# Substitutions in a minibinder against archaeal prefoldin subunit alpha

The target is prefoldin subunit alpha from Archaea.

Target sequence: MDQEKVMEYQMIEKQIQQLSQTLQSIESNAEEINKIIKSLDDFKNLKKGDKILVPVANGIFAEATLENVDKLKVNVGNHIVVDKNVEGAKKIIEVQLKDLEQYKEETVQYYEQMYEKIQELQHDLMKKEAGSKKEN

Starting binder: SPELESIKIDISGYSPAVQELLRQFMDRVRLLARGSTGEGDEEDFRKVIEAARDALAKHLPGGELDEAVAAMRKFAAEMLAVIRQ

A model of the two together, with the target as the first chain:
Amino acid sequence: MDQEKVMEYQMIEKQIQQLSQTLQSIESNAEEINKIIKSLDDFKNLKKGDKILVPVANGIFAEATLENVDKLKVNVGNHIVVDKNVEGAKKIIEVQLKDLEQYKEETVQYYEQMYEKIQELQHDLMKKEAGSKKEN
Amino acid sequence: SPELESIKIDISGYSPAVQELLRQFMDRVRLLARGSTGEGDEEDFRKVIEAARDALAKHLPGGELDEAVAAMRKFAAEMLAVIRQ
């Protein structure tokens, strides 16, 4: 009985650690998505013929000339590319951010439930130890 | 967007690999529908259907592939109808 509760405590502890790592990943992804939204807003200031820098590798850029500012290529998964203007691309990205924010809320709620369970188990285990010592 | 999430393909009769491909297809069309500006949806859905068809062809013989493609086209048409309301 005590051994089962100790094992349950350890399992929940590991689950809380995994949820914490998931929340860190969610926050990192949200930061990247917000940077994309800001970049799309900045893109509105560009015109056909403007020179831009495109990344080739870590810290190395090539100069390119913007050919089309009215049609962006948007990857919607597994290299499937659709054409969108800036507003359409931004709307797709905002849907993804909304989904990530919902996932964050669900993950926080589950984290809080697990934290309540571990506090209850810790309290129960300390009560049992105190009772066993008193009866000796 | 509850209406968009309720439209589904019945994938229970397919292998796990095919089920995953069809799930990915539905997710991509839903993303495009939720992010629609009202322009280009038919072309966008066609591109997603074509990519999914090419992936499914590696797992499904011709007749089953044709059935899956028909189901995908029906799914996209239903999604388009919801967007246009």
């Amino acid at each position: 009985m005590d051994q089962e509760k100790v094992m349950e405590y350890q399992m929940i502890e590991k689950q809380i650690q995994q949820l914490s790592q998931t929340l860190q990943s969610i926050e990192s992804n949200a930061e990247e998505i917000n940077k994309i939204i800001k970049s799309l807003d900045d893109f509105k200031n560009l015109k056909k013929g403007d020179k831009i820098l495109v990344p080739v590798a870590n810290g190395i850029f090539a100069e390119a000339t913007l050919e089309n500012v009215d049609k962006l290529k948007v990857n919607v998964g597994n290299h499937i590319v659709v054409d969108k203007n800036v507003e359409g691309a931004k709307k797709i990205i905002e849907v993804q951010l909304k989904d990530l924010e919902q996932y964050k809320e669900e993950t926080v709620q589950y984290y809080e439930q697990m934290y309540e369970k571990i506090q209850e188990l810790q309290h129960d285990l300390m009560k049992k130890e105190a009772g066993s010592k008193k009866e000796n | 967007s509850p209406e968009l999430e309720s439209i589904k393909i019945d994938i229970s009769g397919y292998s796990p690999a095919v089920q995953e491909l069809l799930r990915q297809f539905m997710d991509r069309v839903r993303l495009l529908a939720r992010g629609s500006t009202g322009e280009g949806d038919e072309e966008d859905f066609r591109k997603v259907i074509e990519a999914a068809r090419d992936a499914l062809a590696k797992h499904l013989p011709g007749g089953e592939l044709d059935e899956a493609v028909a189901a995908m086209r029906k799914f996209a048409a239903e999604m388009l109808a919801v967007i246009r309301q």

All structures and outcomes here are computed predictions, and none has been measured in a laboratory.

## G35Y/A51S

Binder Gly35, in helix 2, grazes target Gly88, Lys91, Ile92 and Val95, while binder Ala51, in helix 3, rests on target Ile80. The mutant ranks far worse than the starting design, which remains the incumbent. The model finds no reliable placement for it. Tyrosine may be too bulky so near the target helix, and serine may suit a hydrophobic contact poorly, but their effects cannot be separated.

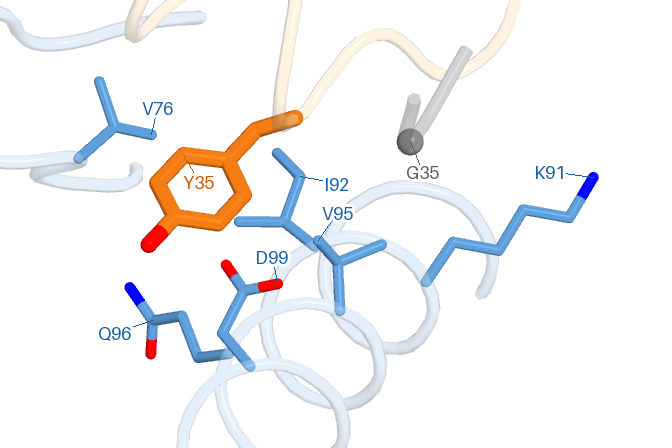
G35Y, with the old residue in gray, the new one in orange and target residues, including Lys91, Ile92 and Val95, in blue. Each close-up shows one of several predicted models, with close polar atoms joined by dashes; some don't hold up in repeat predictions, and the text doesn't count them.

## F25A/G35A

In binder helix 2, Phe25 has no consistent target contact and Gly35 only skims the target helix. Alanine at both positions is predicted to be advantageous, and the mutant becomes the incumbent. Ala35 settles against target Lys91 and Ile92, Ala25 stays out of contact, and binder Lys47 loses its salt bridge to target Asp83. A methyl group at 35 plausibly fills a small gap and steadies the helix, though either substitution could supply the gain.

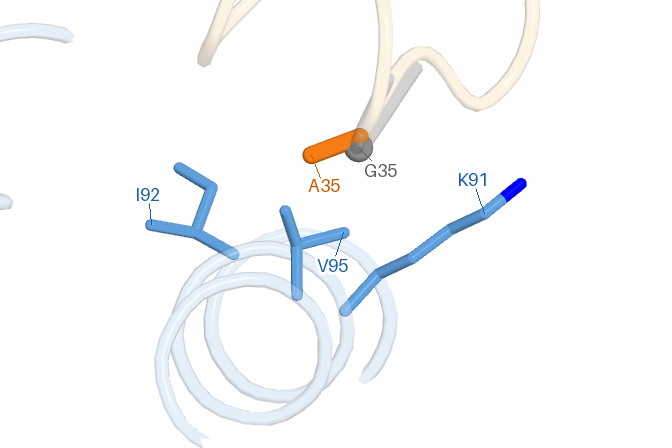
G35A beside target Lys91, Ile92 and Val95.

## T37Y

Thr37, in a binder loop, lightly brushes target Gly88 and Lys91. Tyrosine is predicted to diminish binding, so threonine stays. The ring lies against target Glu87 and Gly88, but this added contact brings no benefit and does not explain the decline.

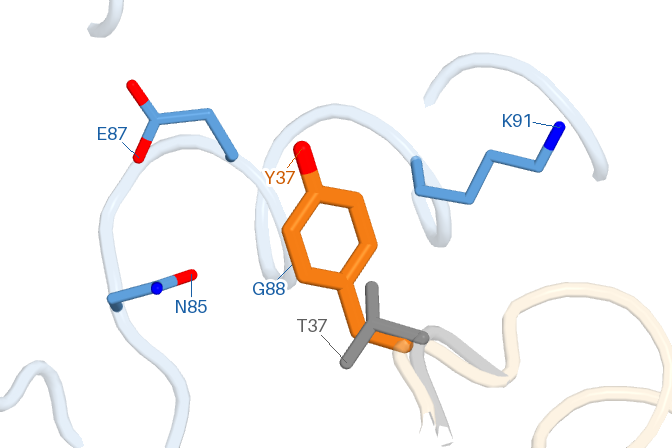
T37Y with target Asn85, Glu87, Gly88 and Lys91.

## L31I/V48Y

Binder Leu31, in helix 2, meets target Ile92, Val95 and Gln96, and binder Val48, in helix 3, meets target Ile80. By the model, this mutant is far less likely to bind, and it is dropped. No dependable complex emerges. Isoleucine branches close to the backbone and tyrosine is much larger than valine, so either could upset the hydrophobic fit.

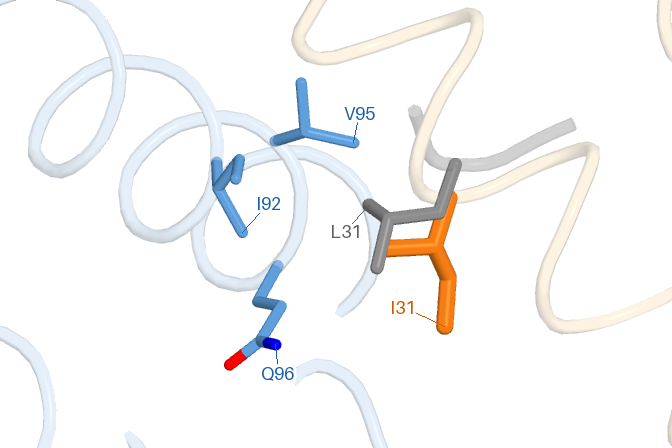
L31I next to target Ile92, Val95 and Gln96.

## A35I

The incumbent's Ala35 nestles against target Lys91 and Ile92. Isoleucine here is predicted to be severely damaging, and alanine is retained. The model cannot place the binder with any certainty. Because this substitution comes alone, it suggests that the space against the target helix accepts a methyl group but not a larger, branched side chain.

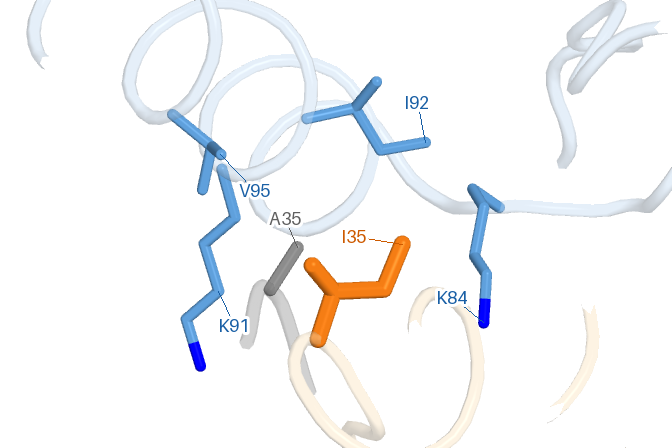
A35I among target Lys84, Lys91, Ile92 and Val95.

## L32I/D44G

Binder Leu32 (helix 2) and Asp44 (helix 3) both lean on target Val82, and Asp44 forms a salt bridge with target Lys84. The mutant ranks far worse and is set aside. Ile32 only skims target Val76 and Val82, while Gly44 hardly reaches Val82 and has no salt bridge. Binder Arg28 and Leu31 gain contact with target Val76, and Arg28 hydrogen bonds to the backbone of target Gly77. A looser hold on Val82, the missing charge and glycine's flexibility may all contribute.

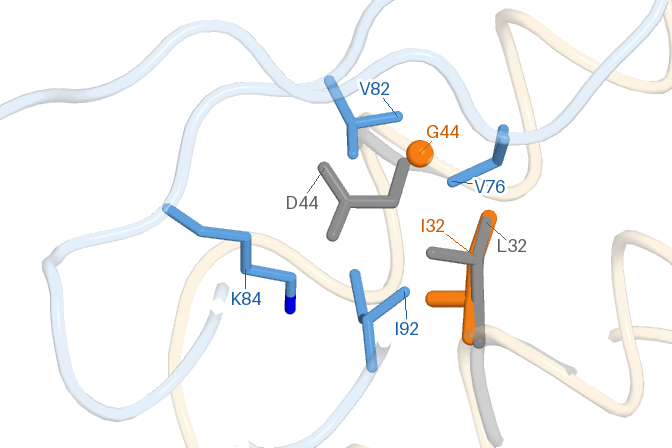
L32I/D44G with target Val76, Val82, Lys84 and Ile92.

## A35M/D44N

Binder Ala35 touches target Lys91 and Ile92, while binder Asp44 contacts target Val82 and pairs with Lys84. Together the substitutions are predicted to destabilize the complex greatly, and neither is kept. The binder's position becomes uncertain. Methionine may overfill the space at 35, as isoleucine seems to, and asparagine lacks the charge for a salt bridge.

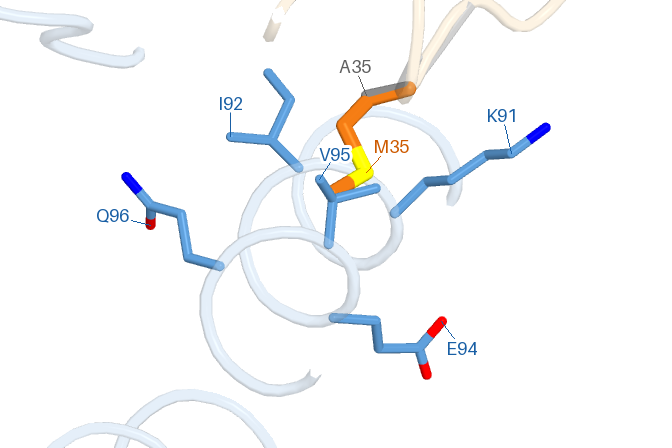
A35M, overlaid on the incumbent's pose, near target Lys91, Ile92 and Val95.

## L32D/V48H

Binder Leu32 and Val48 cover Val82 and Ile80, respectively, on a target strand. The model makes this mutant far less likely to bind, so the incumbent stands. There is no trustworthy bound arrangement to inspect. Burying charged or polar groups against aliphatic side chains costs them their hydration, which is a plausible penalty at either position.

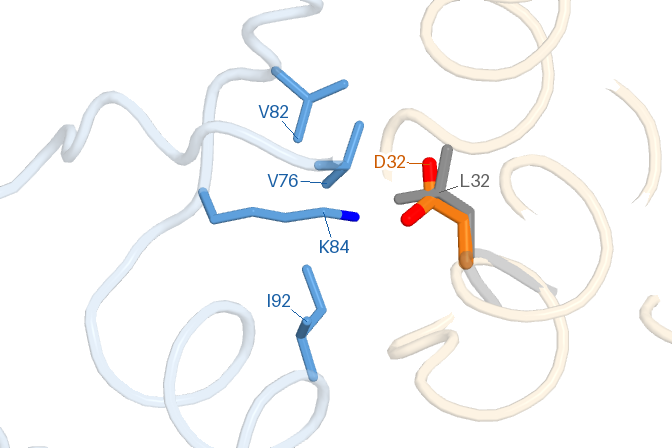
L32D, overlaid on the incumbent's pose, with target Val76, Val82, Lys84 and Ile92.

## V29A

Val29 sits in binder helix 2 without any lasting target contact. Alanine is predicted to boost binding, and V29A joins F25A/G35A in the incumbent. Ala29 also stays off the target, but binder Lys47 now reaches target Val82 and regains its salt bridge to Asp83. Binder Arg28 and Leu31 lose contact with target Gly77 and Ile92, respectively. The benefit is probably indirect: alanine favors a helix more than valine does and may let the binder's helices settle differently.

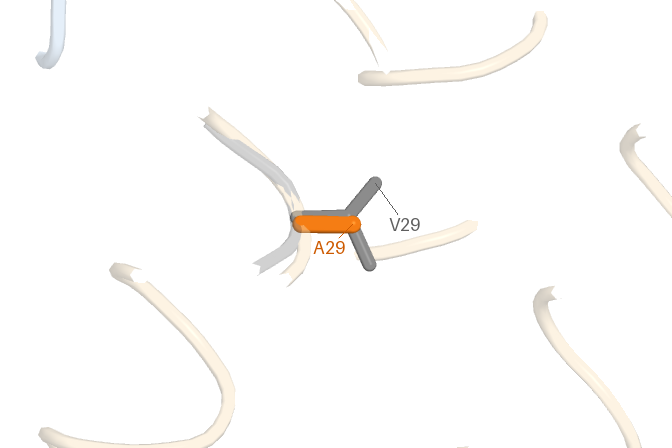
V29A, with no target residue near enough to be drawn.

## E43L

Glu43, in binder helix 3, has no regular partner on the target. Leucine ranks far worse and is not carried forward. It finds no partner either, but binder Lys47 lets go of target Val82 and Asp83. Binder Arg28 trades target Asn78 for Gly77, and binder Leu31 regains target Ile92. An acidic or polar residue at 43 may help position Lys47, a turn away, although the contacts do not explain so large a drop.

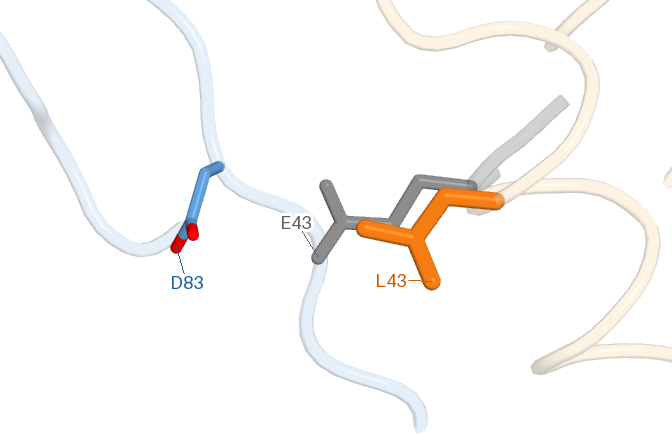
E43L near target Asp83.

## E43D

Aspartate shortens the same binder Glu43, which lacks direct target contact, while preserving its charge. The substitution is predicted to be tolerated, with about the same rank, so the incumbent is unchanged. Asp43 lies near the like charge of target Asp83. Binder Lys47 loses a hydrogen bond to the backbone of target Val81 but keeps its salt bridge, and binder Leu31 gains target Gln96. Set beside E43L, this suggests that charge or polarity matters more here than length.

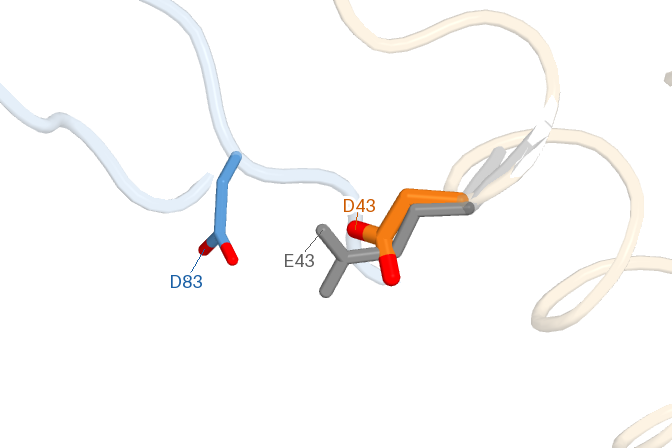
E43D alongside target Asp83.

## R28N/K47M

Binder Arg28, in helix 2, hydrogen bonds to the backbone of target Val76 and lies across Asn78 and Ile80. Binder Lys47 engages the target's Val81 backbone, Val82 and Asp83. The pair is predicted to diminish binding and is discarded. Asn28 hydrogen bonds to target Asn78 and retains Ile80, but Met47 merely brushes the strand. Binder Leu31 and Leu32 gain some packing. Losing the long cationic side chains that reach the target backbone is a likely cost, with each one's share unknown.

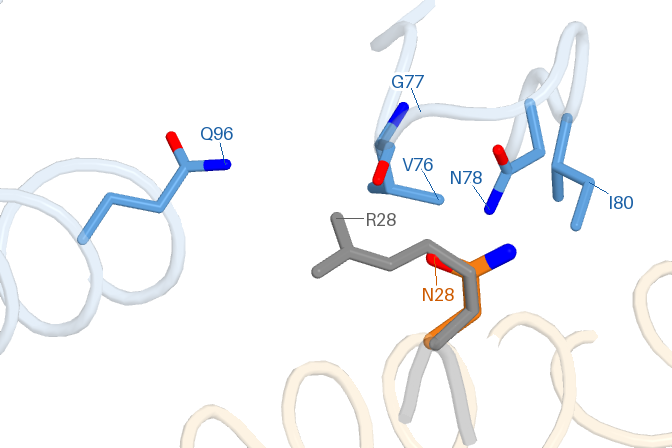
R28N with target Val76, Gly77, Asn78 and Ile80.

## Q24Y/R34I

In binder helix 2, Gln24 just reaches target Asn78, and Arg34 rests on target Val95 while forming a salt bridge with Asp99. This mutant ranks far worse, leaving the incumbent in place. Tyr24 only grazes target Val76, Gly77 and Asn78, and Ile34 keeps Val95 without the salt bridge. Binder Arg28 loses target Asn78, while binder Leu32 gains target Val76. The ring may disturb Arg28, or beta-branched isoleucine may suit the helix poorly.

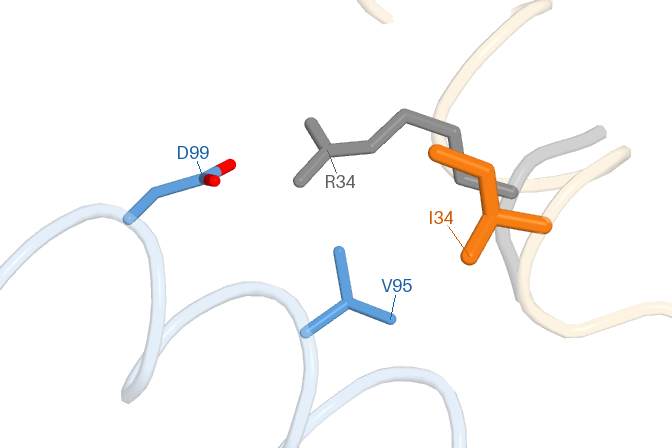
R34I beside target Val95 and Asp99.

## I9V

Ile9 lies in a binder loop and makes no persistent contact with the target. Valine is predicted to be roughly neutral and is not adopted. It also stays off the interface, and binder Leu31 picks up target Gln96. So conservative a change probably leaves the binding face much as it is.

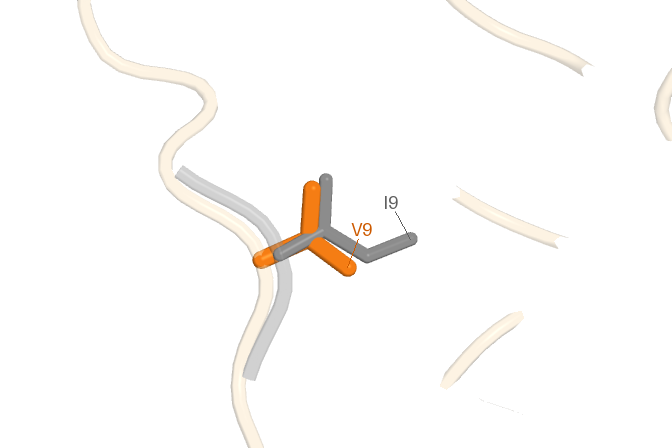
I9V, with no target residue within drawing range.

## V48I

Binder Val48 sits against target Ile80. The slightly larger isoleucine is predicted to destabilize the complex, so valine remains. Ile48 still meets Ile80, but binder Lys47 loses target Val82 and binder Arg28 shifts from target Asn78 to Gly77. Binder Gln24 gains a hydrogen bond to Asn78, and binder Leu31 reaches target Ile92. Extra bulk may push neighboring contacts out of register, a reading that also fits the tyrosine and histidine double mutants.

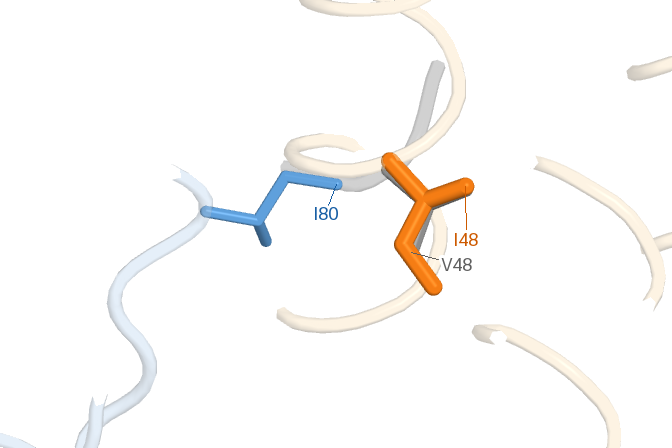
V48I against target Ile80.

## R34H/A35G

Binder Arg34 engages target Val95 and Asp99, and binder Ala35 abuts target Lys91 and Ile92. The combination is predicted to be highly damaging and is rejected. His34 keeps only Val95, while binder Gly35 and Leu32 make backbone hydrogen bonds to target Lys84. Among other shifts, binder Arg28 loses target Ile80, and binder Lys47 loses target Val82 and Asp83. Removing the methyl group may let the binder slide, though histidine could also be responsible.

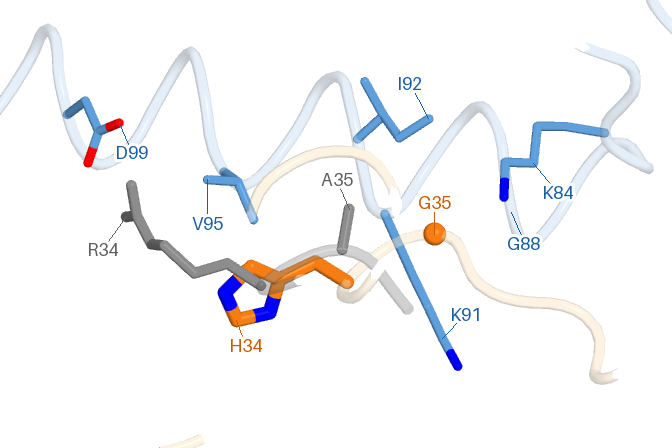
R34H/A35G with target Lys84, Lys91, Ile92, Val95 and Asp99.

## A35Y

Tyrosine replaces binder Ala35, the contact for target Lys91 and Ile92, with no accompanying substitution. The mutant ranks far worse, and alanine stays. Tyr35 reaches target Val76, Ile92 and Val95, but binder Leu31 and Arg34 both lose Val95, and binder Arg28 moves from target Asn78 toward Val76 and Gly77. The ring appears to win its contacts by displacing its neighbors, consistent with limited room at 35.

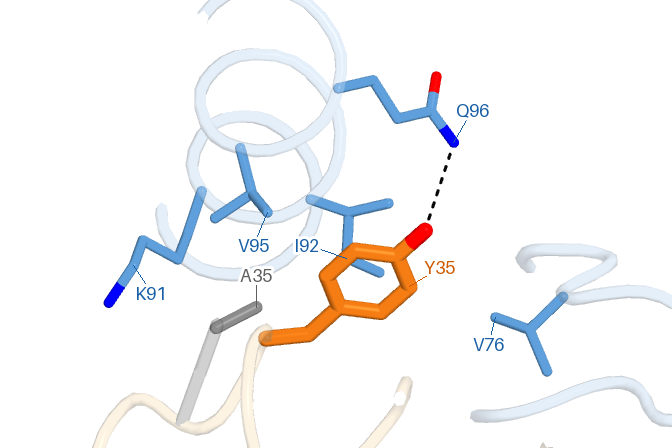
A35Y among target Val76, Lys91, Ile92 and Val95.

## L31P

In the incumbent, Leu31 presses on target Val95. Proline is predicted to diminish binding sharply and is not kept. Pro31 scarcely reaches Val95, although binder Arg28 gains target Gly77 and binder Leu32 gains target Val76. Proline lacks both leucine's reach and the amide hydrogen a helix needs, so it probably harms the packing and helix 2 together.

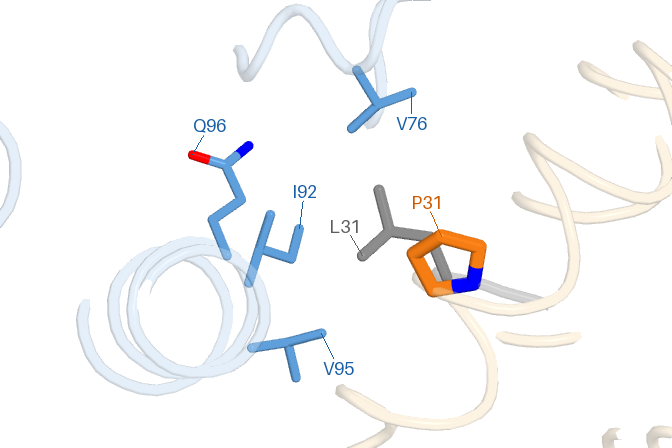
L31P with target Val76, Ile92, Val95 and Gln96.

## R34N

Binder Arg34 lies on target Val95 and pairs with target Asp99. Asparagine is predicted to be tolerated, ranking about level with the incumbent, which stays. Asn34 holds Val95 without the salt bridge, and binder Leu31 gains target Ile92 and Gln96. The bridge therefore looks dispensable. The declines with isoleucine and histidine more likely reflect their shapes or the substitutions that accompany them.

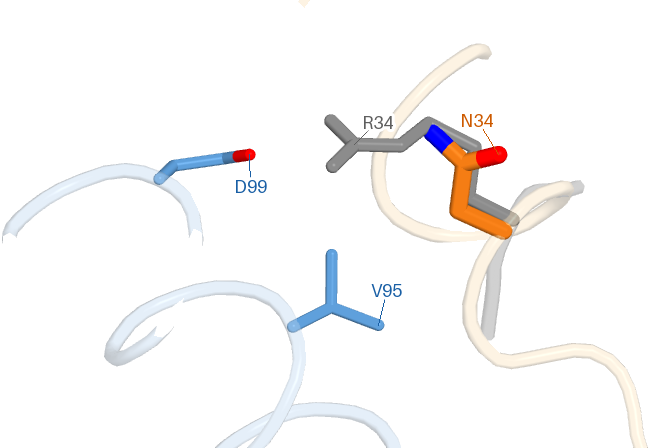
R34N next to target Val95 and Asp99.

## F25A/V29A/G35A

The best design overall carries F25A/V29A/G35A. It ranks far better than the starting binder, and its interface is confidently predicted.

Final binder: SPELESIKIDISGYSPAVQELLRQAMDRARLLARASTGEGDEEDFRKVIEAARDALAKHLPGGELDEAVAAMRKFAAEMLAVIRQ

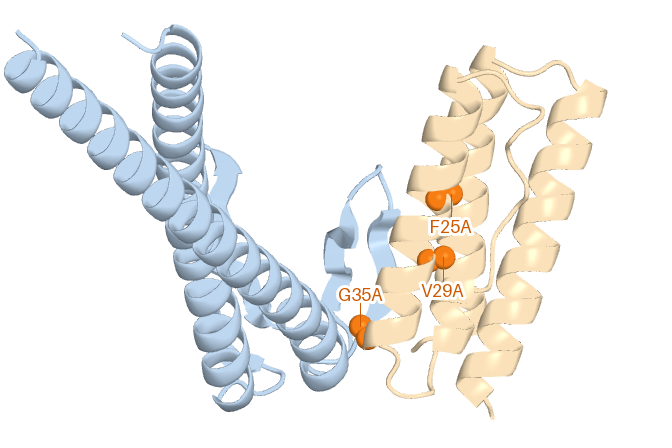
The final complex, with the target in pale blue, the binder in pale orange and the side chains of F25A/V29A/G35A as orange spheres.

## What this target wants from a binder

The predictions favor closely fitted aliphatic side chains over the target's strand and helix. Binder Leu32 covers target Val82, binder Val48 and Ala51 cover target Ile80, and binder Leu31 meets target Val95. Against target Lys91 and Ile92, alanine is the best residue tried at binder position 35. Away from the interface, Ala29 helps on its own, whereas Ala25 is tested only together with G35A.

Around this patch, the favored design has binder Arg28 and Lys47 hydrogen bonding to the target backbone, with salt bridges from binder Asp44 to target Lys84 and from binder Lys47 to target Asp83. Binder positions 28, 32, 44, 47 and 51 change only in double mutants, so their individual needs are less certain. Position 43 accepts either acidic residue, and position 34 accepts arginine or asparagine.

The predictions argue against bulk at binder positions 35 and 48, tyrosine at 37, proline at 31 and leucine at 43. They favor preserving the close fit and its polar rim over adding contacts with larger side chains.